User: The target is the molybdopterin synthase sulfur carrier subunit from Bacillales.

Target sequence: MIKVLFFAGMQEAAGTSEMTWDRETVTVEEVRKHVQEVYPQLVQAGVVPVAVNEEFAGEEDPVQAGDTVAFIPPVSGG

Starting nanobody, numbered sequentially along the chain: QVQLVESGGGLVQAEGSLRLSCLVSGDTDFSPGMGWYRQAPGKQREFVARIRRSGSTQYADSVRGRFTISKDNSKKTLYLQMGSLQPEDTAVYYCRLDTEYAYWGQGTQVTVSS

Expert: Every structure and binding effect discussed here is computed rather than measured.

User: What is the verdict on the first trial, Thr99→Ile in the binder's CDR3?

Expert: Detrimental, by prediction. Thr99 only grazes the target's Phe56, and with isoleucine the binder cannot be placed reliably on the target. So light a contact does not explain the loss.

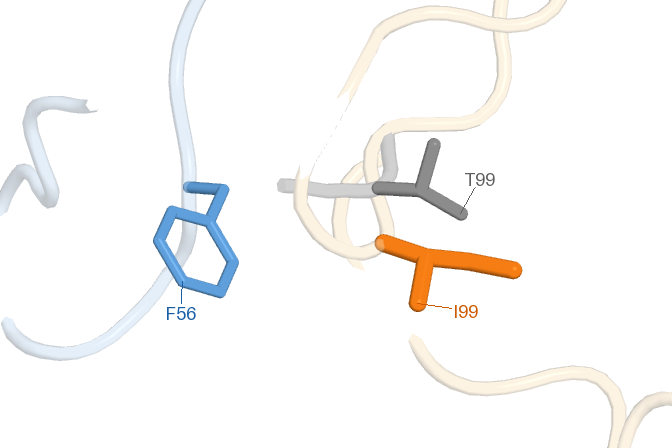
Thr99→Ile, with the old side chain in gray, the new one in orange and the target's Phe56 in blue. The close-ups each come from a single predicted structure, whose polar contacts are dashed; the text goes by what most predictions agree on, which may be fewer bonds.

User: Is binding lower or higher after Tyr101→Trp in CDR3?

Expert: Neither; it is predicted to be essentially the same. Both rings rest against the target's Pro49, and the larger one finds no further partner. The baseline keeps Tyr101.

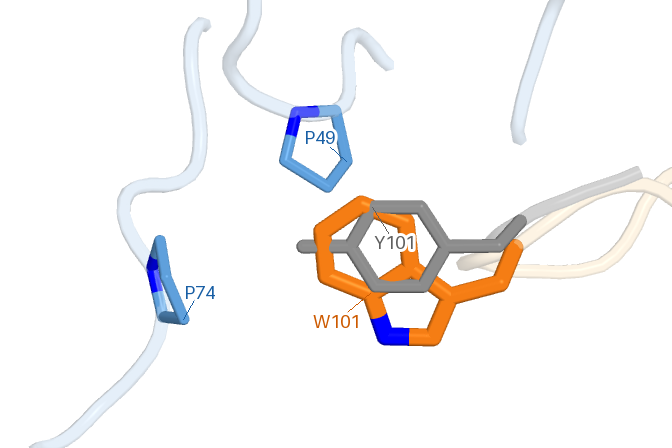
Tyr101→Trp, with the target's Pro49 and Pro74.

User: What happens to binding in the Tyr101→Pro variant?

Expert: It is predicted to stay put. Proline gives up tyrosine's contact with the target's Pro49 and makes no lasting one of its own, which suggests that this side chain contributes little. The baseline is unchanged.

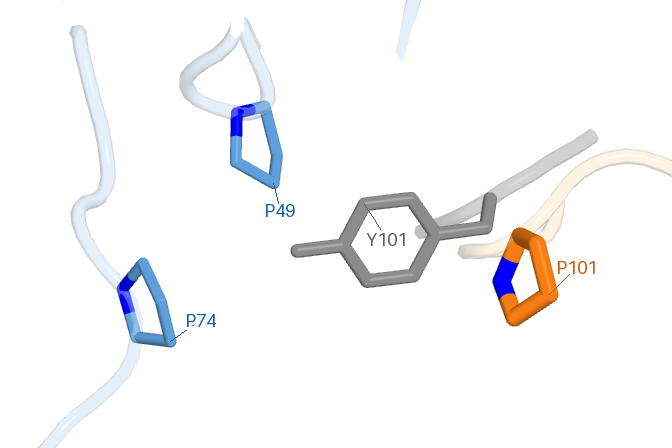
Tyr101→Pro, with the target's Pro49 and Pro74.

User: After Arg96→Phe in CDR3, how well does the nanobody bind?

Expert: Less well than before, the prediction says. Arg96 forms a salt bridge with the target's Asp61, which an uncharged ring cannot do, and the variant has no dependable bound structure.

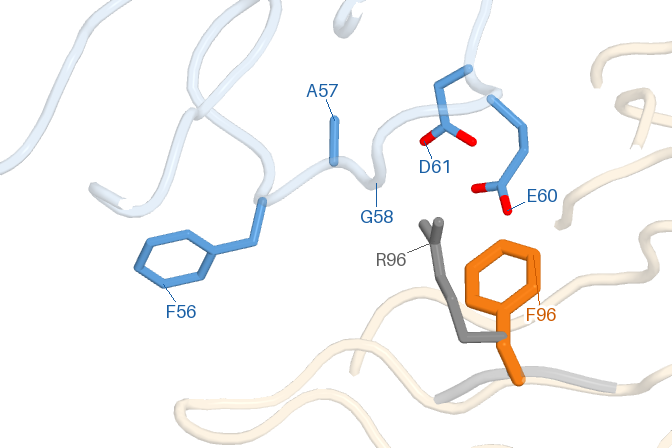
Arg96→Phe laid onto the earlier design's pose, with the target's Glu60 and Asp61.

User: Is it true that Arg96→Lys would leave binding unaffected?

Expert: No, predicted binding drops. Lysine keeps the positive charge, yet the modelled complex becomes uncertain. Charge alone seems insufficient, and the bridge to the target's Asp61 may need arginine's reach or its broad, hydrogen-bonding guanidinium group.

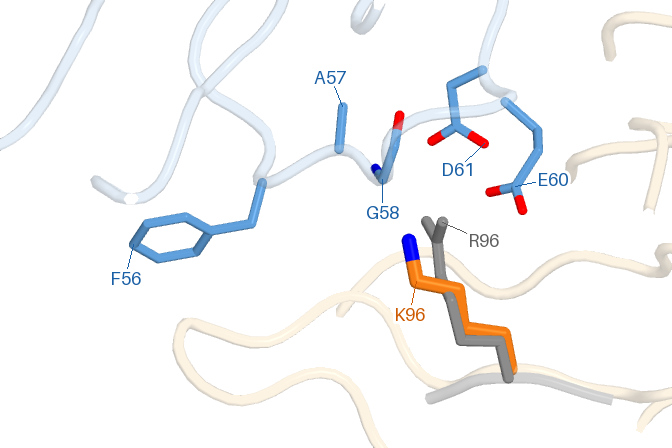
Arg96→Lys, with the target's Glu60 and Asp61.

User: In deciding which designs to keep, should we expect Arg96→Asn to bind worse than the baseline?

Expert: Yes, it is predicted to bind worse. Asparagine is polar but short and neutral, so it cannot replace the salt bridge to the target's Asp61, and no convincing binding arrangement emerges. Arg96 stays.

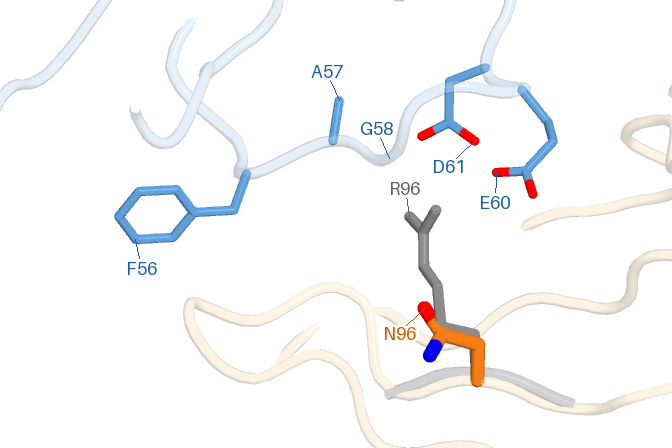
Arg96→Asn laid onto the earlier design's pose, with the target's Glu60 and Asp61.

User: Verdict on Glu100→Tyr in CDR3?

Expert: Beneficial, with a large predicted gain. Glu100 lies against the target's Pro49 and Phe56. Tyrosine keeps both contacts, reaches the target's Ile72 and hydrogen-bonds to that residue's backbone. An aromatic ring plausibly suits this nonpolar patch better than a carboxylate, which is costly to take out of water. Elsewhere, the binder's Arg96 gains a salt bridge to the target's Glu60. This variant becomes the baseline.

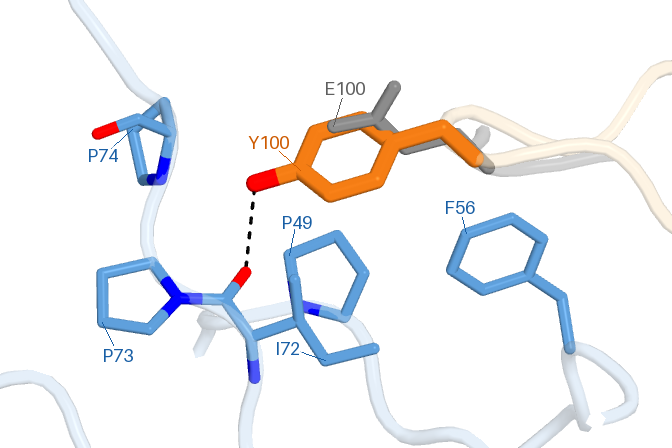
Glu100→Tyr, with the target's Pro49, Phe56 and Ile72.

User: With Tyr100 in place, is binding lower or higher after Ala102→Leu in CDR3?

Expert: Higher, as computed. Alanine has no consistent contact with the target, whereas leucine extends to the target's Ala57, probably burying more nonpolar surface. The gain comes even though the binder's Phe47 loses contact with the target's Glu60, and the binder's Tyr101 with the target's Pro49. The baseline now carries both Tyr100 and Leu102.

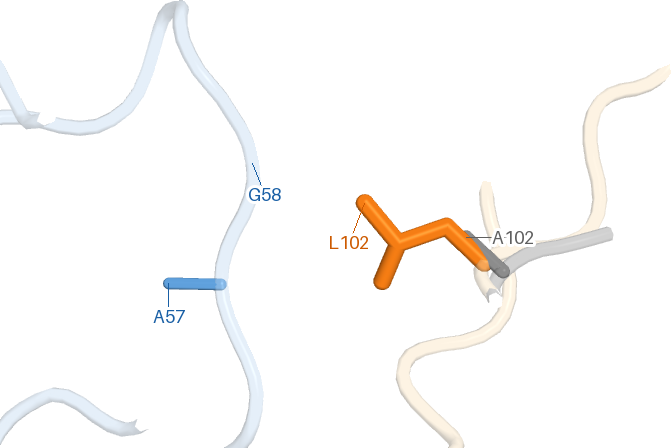
Ala102→Leu, with the target's Ala57 and Gly58.

User: What happens to binding in the Leu102→Ile variant?

Expert: It is predicted to go down sharply. Leucine sits against the target's Ala57, while isoleucine only skims Ala57 and Gly58. The binder's Arg45 also loses its packing against the target's Glu60. The two side chains are isomers, so shape is the likely cause: isoleucine branches nearer the backbone and puts less bulk at its tip. Leu102 stays.

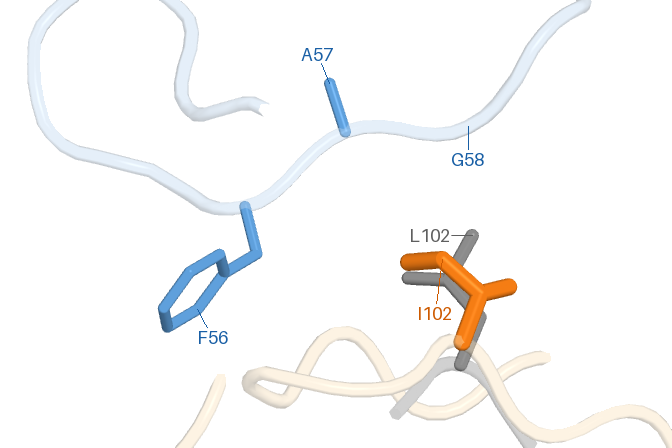
Leu102→Ile, with the target's Phe56, Ala57 and Gly58.

User: After Arg96→Tyr, how well does this binder bind?

Expert: Far less well than before, by prediction. In this baseline Arg96 bridges to both Glu60 and Asp61 of the target, and with tyrosine the binder has no trustworthy placement. A hydroxyl can donate a hydrogen bond, but it brings no positive charge to these neighboring acids.

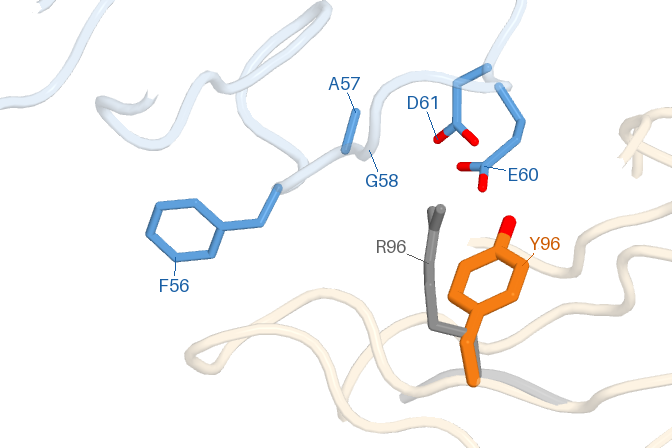
Arg96→Tyr laid onto the earlier design's pose, with the target's Glu60 and Asp61.

User: Is it true that the reverse mutation Tyr100→Glu would leave binding unaffected, now that Leu102 is present?

Expert: No, binding is expected to drop. Glutamate still meets the target's Pro49 and Phe56 but loses both the packing and the backbone hydrogen bond at Ile72. Packing between the binder's Arg45 and the target's Glu60 goes too. Leu102 apparently does not make the tyrosine dispensable.

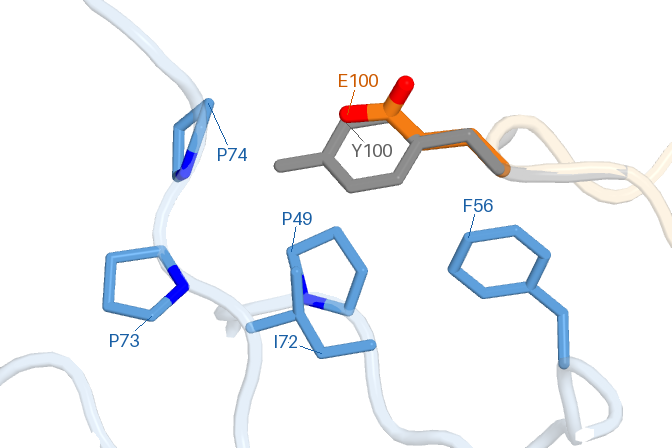
Tyr100→Glu, with the target's Pro49, Phe56 and Ile72.

User: Should the Tyr100→Pro variant bind worse than the baseline?

Expert: Yes, far worse in the prediction. Of tyrosine's partners on the target, proline keeps only Phe56, losing Pro49 and Ile72. Its small ring probably cannot span the patch, and its restricted backbone may also reshape the loop.

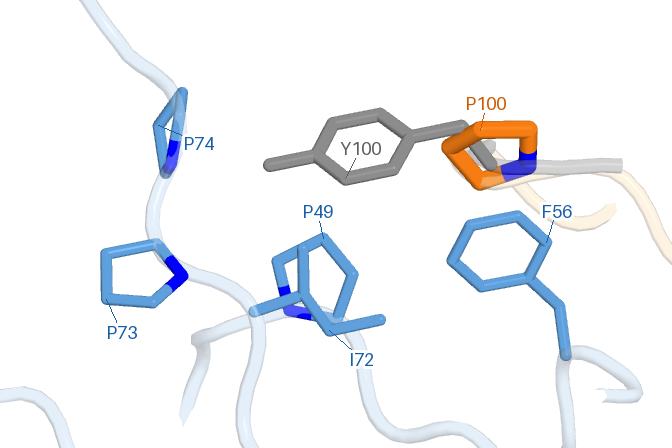
Tyr100→Pro, with the target's Pro49, Phe56 and Ile72.

User: Verdict on Asp98→Gly in CDR3?

Expert: Strongly detrimental, as modelled. Asp98 only brushes the target's Phe56, yet the glycine variant yields no reliable complex. The contacts do not account for this. Perhaps aspartate helps hold CDR3 in shape and glycine leaves it too flexible.

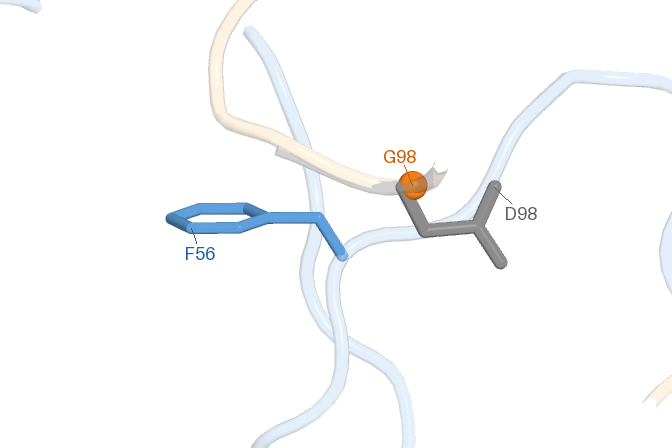
Asp98→Gly laid onto the earlier design's pose, with the target's Phe56.

User: Is binding lower or higher after Asp98→Glu?

Expert: Predicted binding is much lower. Aspartate's faint contact with the target's Phe56 again gives way to an uncertain complex, although glutamate keeps the charge and adds just one methylene. Taken with the glycine trial, this suggests that the exact position of the carboxylate matters. Asp98 stays.

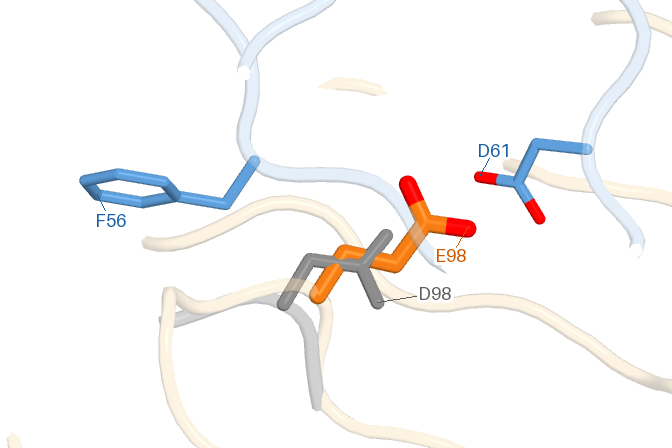
Asp98→Glu, with the target's Phe56 and Asp61.

User: What happens to binding in the Tyr100→Ile variant?

Expert: It is expected to go down. Isoleucine keeps the contacts with the target's Pro49 and Phe56, and the binder's Leu102 now meets Phe56 as well, but the packing and hydrogen bond at the target's Ile72 disappear. Being hydrophobic seems not to be enough without tyrosine's length and hydroxyl.

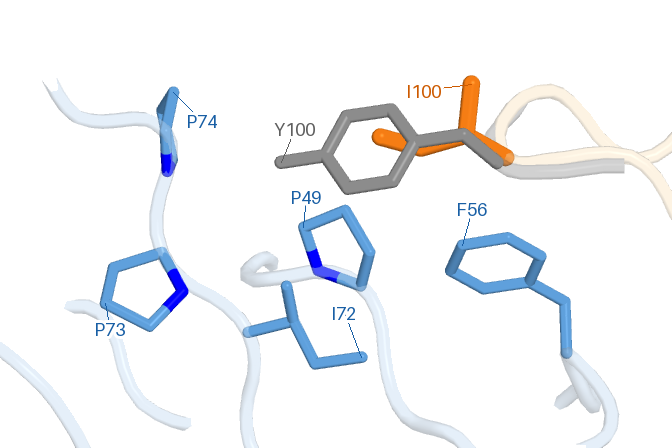
Tyr100→Ile, with the target's Pro49, Phe56 and Ile72.

User: After Thr99→Leu, how well does the nanobody bind?

Expert: Much less well than before, according to the prediction. Both residues make only glancing contact with the target's Phe56, so the contacts offer no explanation. Since isoleucine also fares worse here, the loop may depend on threonine's small size or its hydroxyl.

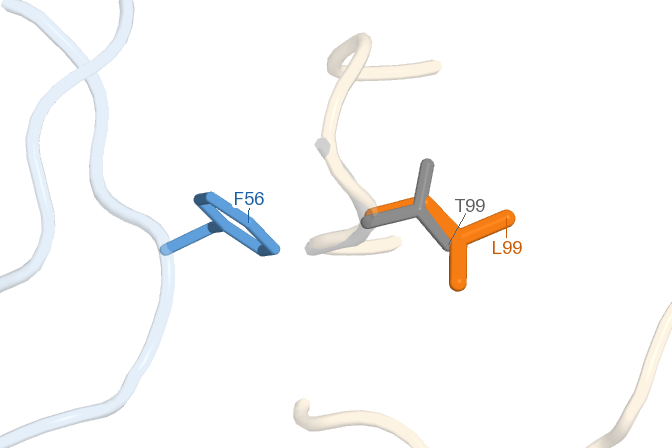
Thr99→Leu, with the target's Phe56.

User: Is it true that Arg96→His would leave binding unaffected?

Expert: No, computed binding drops steeply. Arginine pairs with the target's Glu60 and Asp61, whereas the histidine variant cannot be positioned with any assurance. Histidine is shorter and mostly uncharged at neutral pH, so it probably cannot sustain those salt bridges. The baseline stands.

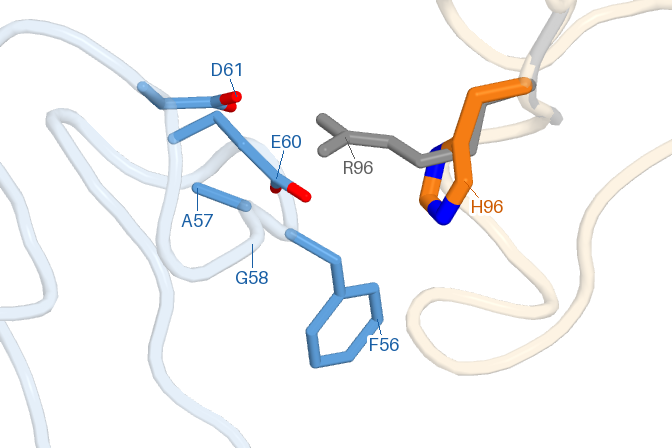
Arg96→His laid onto the earlier design's pose, with the target's Glu60 and Asp61.

User: Which design is best overall?

Expert: The one carrying Glu100→Tyr and Ala102→Leu. It is predicted to bind far better than the starting nanobody, with moderate confidence in the modelled interface.

Final sequence: QVQLVESGGGLVQAEGSLRLSCLVSGDTDFSPGMGWYRQAPGKQREFVARIRRSGSTQYADSVRGRFTISKDNSKKTLYLQMGSLQPEDTAVYYCRLDTYYLYWGQGTQVTVSS

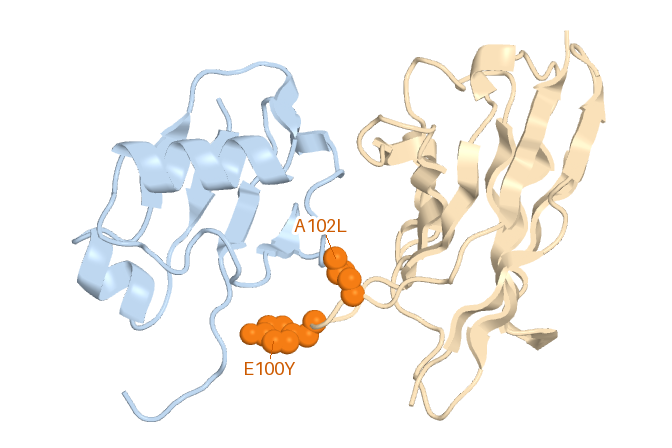
The whole final complex, with the target in pale blue, the binder in pale orange and the side chains from Glu100→Tyr and Ala102→Leu as orange spheres.

User: What does this target want from a binder?

Expert: The predictions favor arginines facing its acidic pair, Glu60 and Asp61. The binder's Arg96 bridges to both, framework Arg45 to Glu60 and CDR2 Arg50 to Asp61. Framework aromatics surround them: Tyr37 touches both acids and hydrogen-bonds to Asp61, Trp104 lies against Glu60, and Phe47 meets the target's Pro62. The target's Glu55 contacts the binder's Arg52 and hydrogen-bonds to the backbone of the binder's Arg53. Of these binder positions only 96 is varied, so the case for the others rests on modelled contacts alone.

On the nonpolar part of the site, the predictions favor tyrosine at binder position 100, long enough to cover the target's Pro49, Phe56 and Ile72 and able to hydrogen-bond to the Ile72 backbone. They also favor leucine at 102, reaching the target's Ala57. Position 101 tolerates tryptophan or proline, at least in the starting design.

They argue against replacing the binder's Arg96, against glutamate, proline or isoleucine at 100, and against changing Asp98 or putting a larger aliphatic residue at 99, however little those two touch the target. Even the conservative mutations Arg96→Lys, Asp98→Glu and Leu102→Ile lower predicted binding, so length and shape appear to matter here alongside charge and hydrophobicity.